The binder covers a mixed surface on 8-oxo-dGTP diphosphatase from Cystobacterineae: strands bearing aromatic and aliphatic side chains, nearby acidic and basic groups, and the N-terminal segment. It is a nanobody, numbered sequentially rather than by an antibody scheme. All structures and binding outcomes here are computed, not measured.

Target: MARRHIRVVGAMLQNAEGRYLITQRPPKATLPLLWEFPGGRVEEAESDEEALAREIREEMGVEVEVLEQALHTHHEYPSYDIDFRVYRCRLASPESEIKHLRVHDHCWVKLEDMSKYQFPDADAKTLAKLLGLEA

Starting nanobody: QVQLVQSGGGLVQAGGSLRLSCAASVRIRRNNILGWYRQAPGKQRELVADIFGSSNPNYADSGKGRFTISRDNAKNTVYLQMNRLKPEDTAVYYCHADFGSLFPDLAWGQGTQVTVSS

Here is the predicted structure of the unmutated complex.
Amino acid sequence: MARRHIRVVGAMLQNAEGRYLITQRPPKATLPLLWEFPGGRVEEAESDEEALAREIREEMGVEVEVLEQALHTHHEYPSYDIDFRVYRCRLASPESEIKHLRVHDHCWVKLEDMSKYQFPDADAKTLAKLLGLEA
Amino acid sequence: QVQLVQSGGGLVQAGGSLRLSCAASVRIRRNNILGWYRQAPGKQRELVADIFGSSNPNYADSGKGRFTISRDNAKNTVYLQMNRLKPEDTAVYYCHADFGSLFPDLAWGQGTQVTVSS
């Protein structure tokens, strides 16, 4: 049986002060109240850019410009493979209000302060790679 | 703790039909992956069908053409319609879900026995 191949996109969404946007999972979701980068899974017939913009719109009601790819990793799991790509992003309008449509909360965080927030283990490994890129 | 609560199993004659249901205790999102595995005595657990989003099903050859997976997001429920059942479909069927946004976050149902008599 062929394993599914899942494309996942994430955002390094920076504001003018160089802070990154992280979002908090809802209390009724799995991994409740843990933090993560914005993003989600790419659906059929979407580009990575389209999926990322759609996920951010659905989660927070804002538009982003999707810029260059910052990270690409591959992960194997028993049921399927994940191809994960992170893109640098910025708000299309810097004054856009972050709404909490599918997230519990958000923060704009300096890279040096990321350790103050709890992420799922898999996300923490990705964060470590991103920190290496920004060093 | 995520709960996946299964229903709809039982005993049926060969050629009959069953509909398995699985209700989640958390909201099912459009890009979650939901599905069904089965385990017959002395065999490893195997994928039967899963669905990514609303319209991307994947079927094992053993059930292709006879089984249909679907989901009802309003009820947080995934279904497996099993038609033209054969004795070889006899197994414990397990609901399986991935609630992850970026990386997998897996949950399993308690299992339900399906027995197909000749």

Each trial alters the parent, the best design up to that point.

## Trial 1

D98Y/G100A is predicted to impair binding severely. In the parent's CDR3, D98 forms a salt bridge with target R41 and a hydrogen bond with target Y80, while G100 only grazes R41. The variant cannot be placed reliably, so lost charge pairing and crowding are only possible explanations.

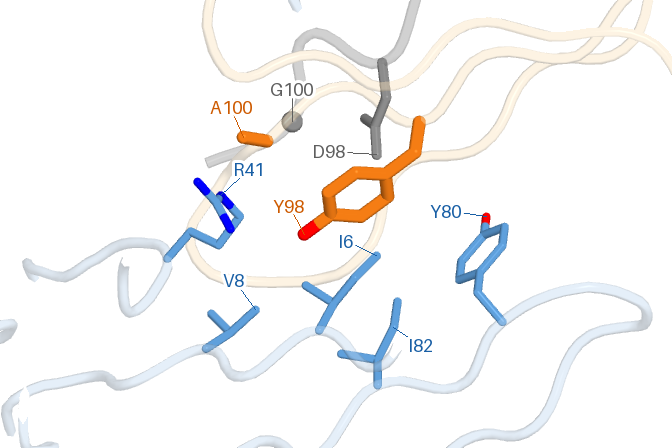
D98Y/G100A near target R41 and Y80, with old side chains gray, new ones orange and target residues blue. The close-ups each come from a single predicted structure, whose polar contacts are dashed; the discussion ignores those that don't recur across predictions.

## Trial 2

With N58R/L102K, predicted affinity rises, and this variant becomes the parent. Binder K102 keeps leucine's packing against target V8 and G39, adding salt bridges to E36 and D123 and a hydrogen bond to the F37 backbone. Lysine plausibly suits a site that is both nonpolar and acidic. In CDR2, R58 gains hydrogen bonds to the backbone of target A2 and S79, despite lying near the positive R4. Either substitution could account for the gain.

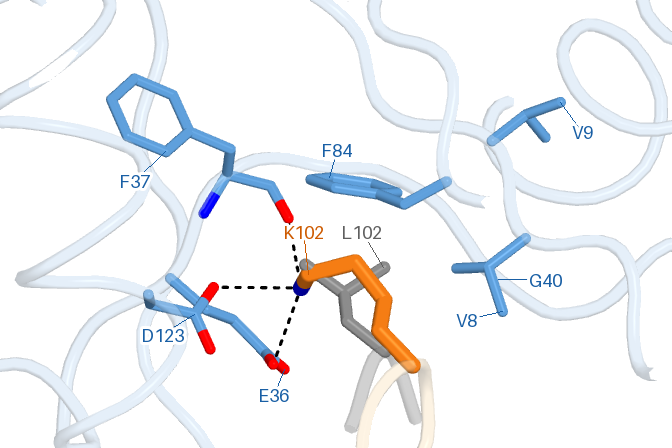
L102K among target V8, E36, F37 and D123.

## Trial 3

S54N/N56D leaves predicted binding about the same and is not kept. Binder position 54 makes no stable contact either way. D56 turns a hydrogen bond with target R4 into a salt bridge, with no evident net benefit.

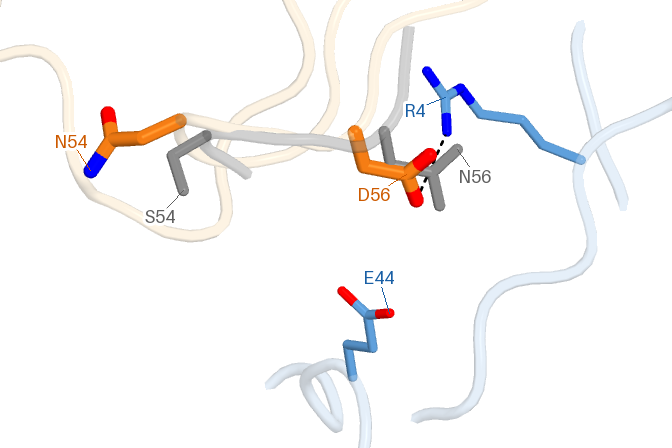
S54N/N56D beside target R4 and E44.

## Trial 4

D50Y/K102Y comes out far behind in the prediction. The tyrosines remove the charges that pair binder D50 with target R4 and binder K102 with target E36 and D123. That loss is a likely cause, but no dependable model of the complex emerges.

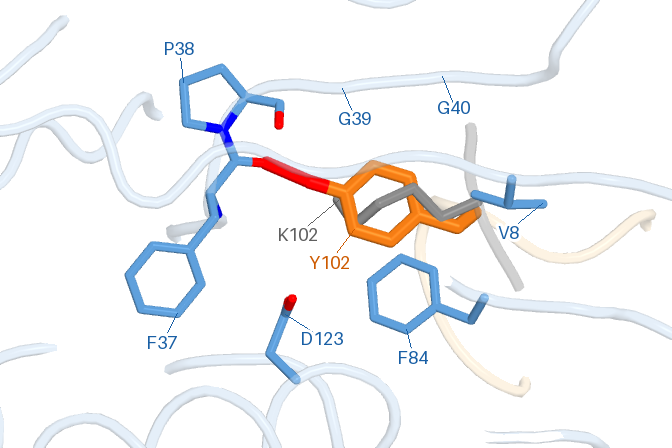
K102Y with target V8, F37, F84 and D123.

## Trial 5

Predicted affinity falls sharply with R30H/D50Y. In CDR1, histidine loses arginine's salt bridges to target E43 and E58. Binder Y50 rests against target R4 without pairing its charge, and binder N56 loses its hydrogen bonds to R4. Two large setbacks now share D50Y, casting suspicion on it without isolating it.

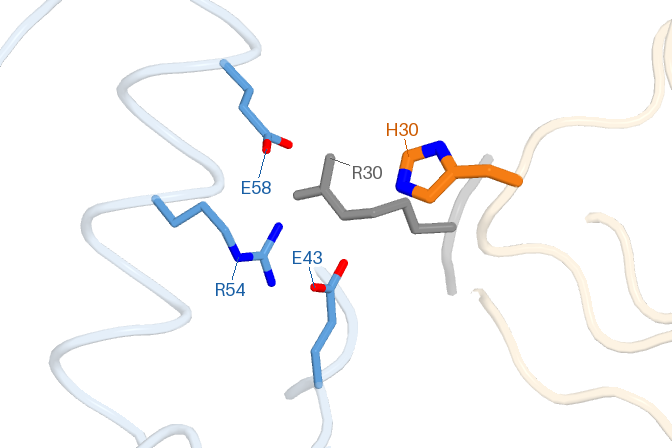
R30H near target E43, R54 and E58.

## Trial 6

I33L/P104K is expected to hurt. Binder P104 lies against target Y77, Y80 and I82, whereas lysine retains only Y77. In CDR1, L33 trades target I6 for R4. Poorer coverage of the hydrophobic strands may explain the decline.

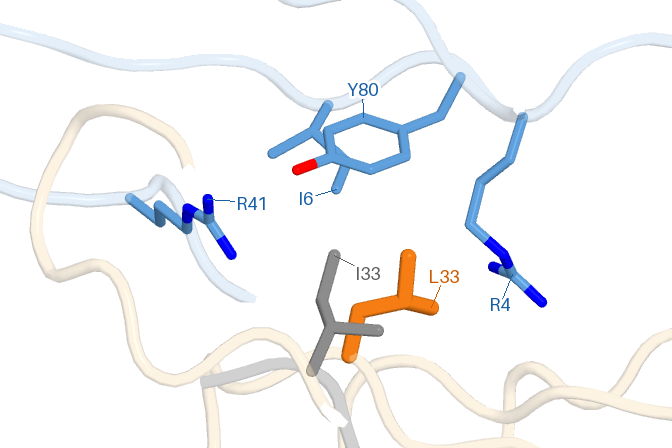
I33L with target R4, I6 and Y80.

## Trial 7

D98F/D105K is predicted to diminish binding greatly. Phenylalanine cannot reproduce binder D98's polar bonds to target R41 and Y80, and lysine reverses the charge of a side chain that hydrogen-bonds to target T30. The new contacts are too uncertain to describe, though the result echoes the earlier aromatic replacement of D98.

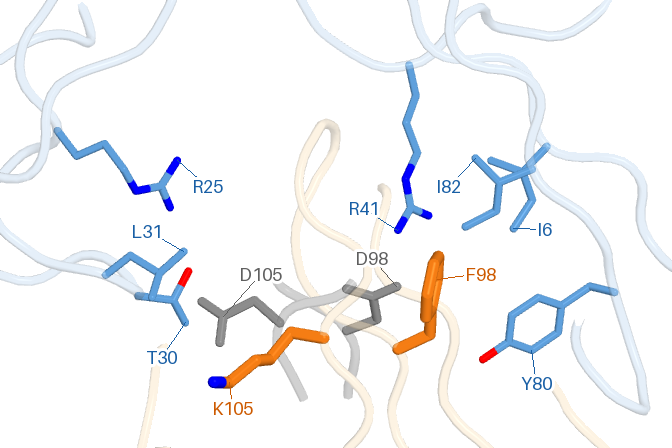
D98F/D105K near target T30, L31, R41 and Y80.

## Trial 8

F99L/K102R comes out level with the parent in the prediction and is set aside. Arginine at binder position 102 preserves the salt bridges to target E36 and D123 and the bond to the F37 backbone, suggesting that either positive side chain fits. Binder L99 gives up phenylalanine's contact with target T30.

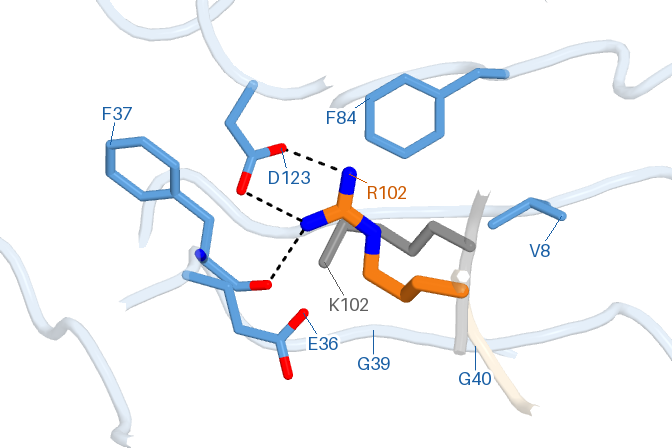
K102R among target E36, F37 and D123.

## Trial 9

R30K/G100R is predicted to impair binding. Binder K30 keeps the salt bridge to target E43 but loses E58. Binder R100 reaches target E36 and D123, already partners of the parent's K102, and approaches the positive target R25. Crowded positive charge may offset the new bridges.

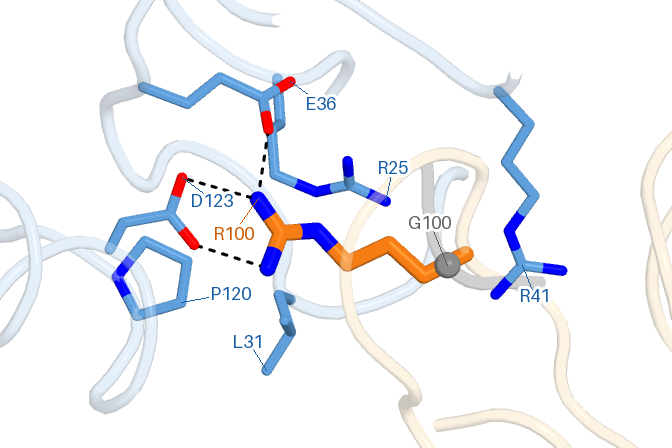
G100R with target R25, E36 and D123.

## Trial 10

Predicted affinity holds steady with R29K/S101N, so the parent stays. Binder K29 avoids a close approach to the like-charged target R102. Binder N101 exchanges a hydrogen bond to target E36 for bonds to E59 and the backbone of G39 and R41, apparently an even trade overall.

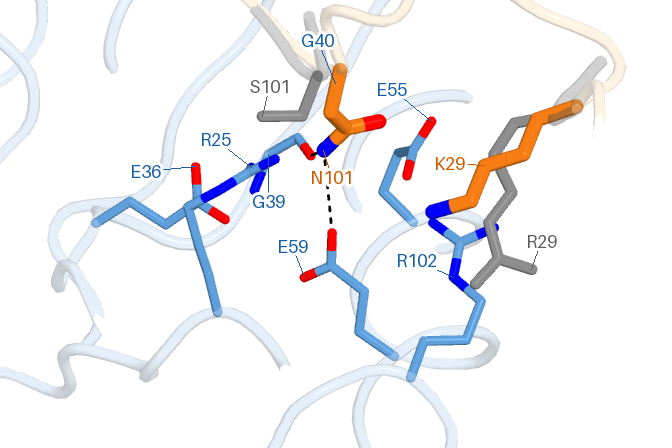
R29K/S101N near target E36, G39, E59 and R102.

## Trial 11

D50N/F103D comes out behind in the prediction. Binder F103 nestles against target H75, F84 and A122. Aspartate loses that packing and brings negative charge near target D123, which new hydrogen bonds may not repay. Binder N50 still hydrogen-bonds to target R4 but cannot form a salt bridge, so both substitutions may contribute.

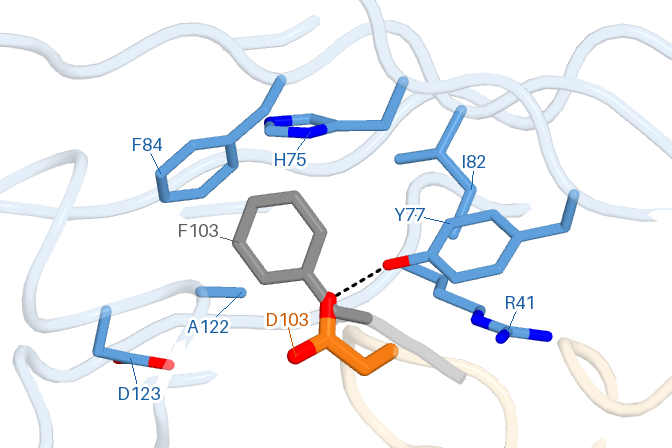
F103D among target H75, F84, A122 and D123.

## Trial 12

G100T/F103S is expected to hurt badly. Binder S103 hydrogen-bonds to target D123 but leaves the ring's former partners uncovered. Binder T100 adds bulk against target I82, and some CDR1 and CDR2 contacts disappear. Lost hydrophobic packing and a less flexible CDR3 are both plausible causes.

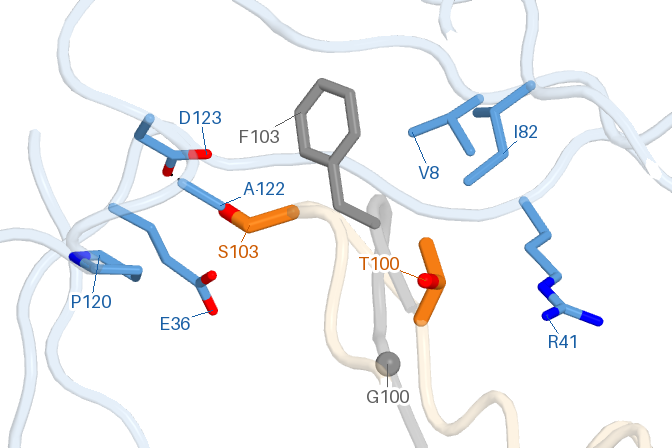
G100T/F103S with target R41, I82, P120 and D123.

## Trial 13

N31T/S55T is predicted to boost binding and is carried into the new parent. In CDR1, T31 gives up a hydrogen bond to target E55 and packs against E43 as well as R41. In CDR2, previously unengaged position 55 now hydrogen-bonds to target E44, which binder F52 also reaches. The pair seems to improve the fit around this acidic loop, though their shares cannot be separated.

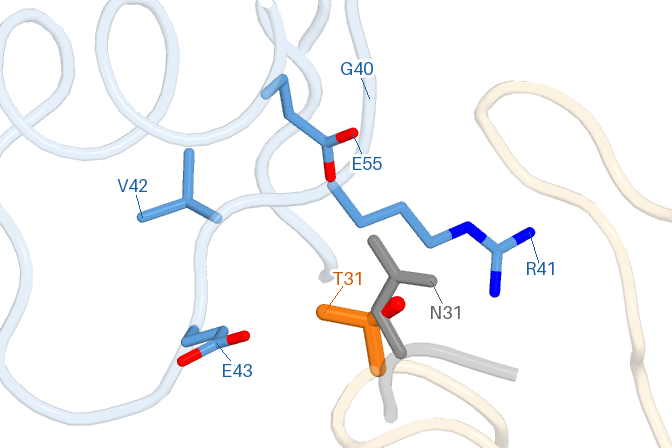
N31T beside target R41, E43 and E55.

## Trial 14

With N56D/F103P, predicted affinity falls. Proline loses binder F103's packing against target H75, I82, F84 and A122, while binder D56 again pairs with target R4. Because N56D was tolerated alongside S54N in an earlier parent, proline is the likelier cause.

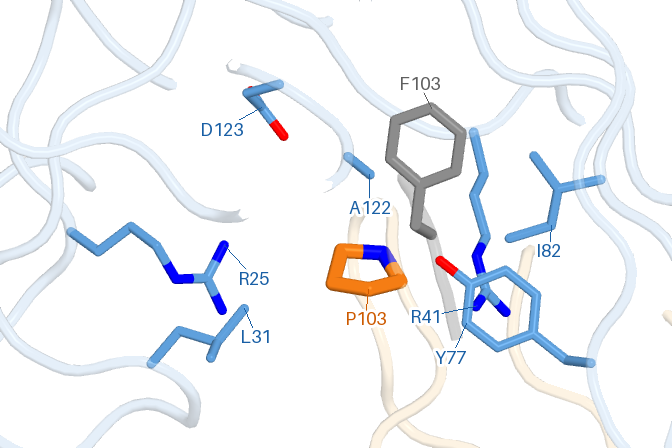
F103P near target R41, I82 and A122.

## Trial 15

R30Y/Y59F makes little difference to predicted binding and is not retained. Binder Y30 loses the salt bridges to target E43 and E58, perhaps offset by a new one between binder R29 and target E55. R30 therefore appears replaceable in this parent. Binder position 59 only brushes target M1 in either form.

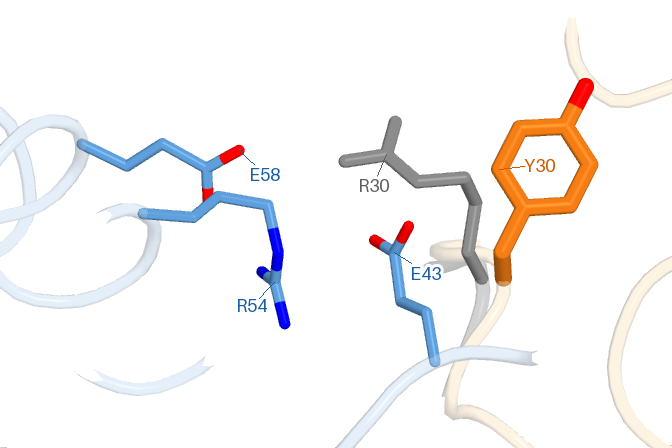
R30Y with target E43, R54 and E58.

## Trial 16

F52I/F103M is expected neither to help nor to hurt, leaving the parent in place. Binder M103 still covers target H75, I82 and F84, suggesting that a long nonpolar chain can stand in for the ring. Binder I52 keeps only target R4, and binder K102 loses its bridge to target D123, without apparent net cost.

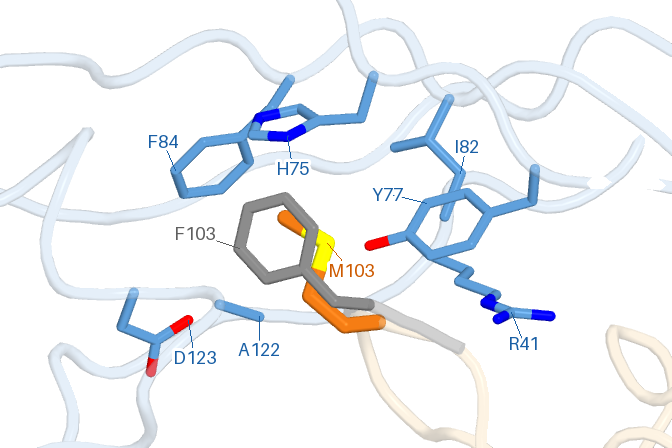
F103M among target H75, I82 and F84.

## Trial 17

F103L/P104A is predicted to diminish binding. Binder L103 retains target H75, F84 and A122, and binder A104 retains target Y77, but both lose I82. Uncovering that hydrophobic residue, or removing proline's restraint on the loop, may be responsible.

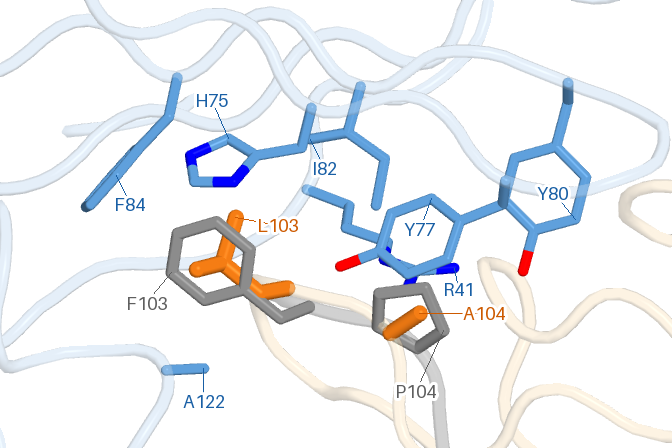
F103L/P104A with target H75, Y77, I82 and F84.

## What the predictions favor

The best design is the parent from trial 13, carrying N31T/S55T/N58R/L102K. It is predicted to bind better than the starting nanobody, with moderate confidence in the modelled interface.

Final nanobody: QVQLVQSGGGLVQAGGSLRLSCAASVRIRRTNILGWYRQAPGKQRELVADIFGSTNPRYADSGKGRFTISRDNAKNTVYLQMNRLKPEDTAVYYCHADFGSKFPDLAWGQGTQVTVSS

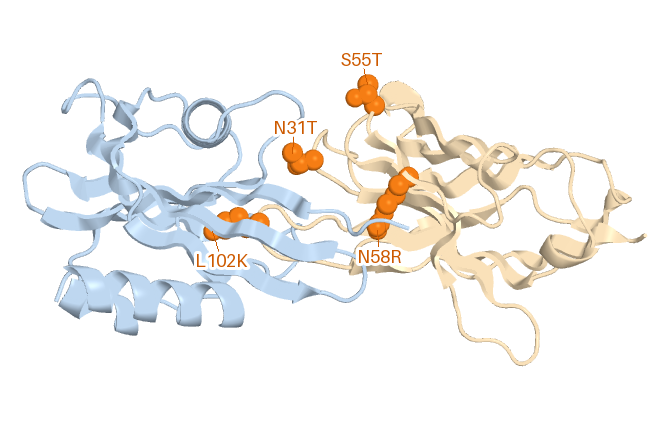
The final complex, with the target pale blue, the binder pale orange and side chains changed from the start as orange spheres.

The predictions favor a CDR3 that combines charge pairing with hydrophobic cover. Binder D98 pairs with target R41, and lysine or arginine at binder position 102 reaches target E36 and D123. Phenylalanine or methionine at binder position 103, followed by P104, covers target H75, Y77, I82 and F84. Around this core, the favored design keeps an acidic D50 opposite target R4, threonines at 31 and 55 against target E43 and E44, and R58 along the target's N-terminus.

The predictions disfavor variants with aromatics at binder positions 50 or 98, small polar residues or proline at 103, larger residues in place of G100, or a replaced P104. Extra salt bridges do not reliably raise predicted affinity. Because every trial changes two residues, these preferences for individual positions remain inferences.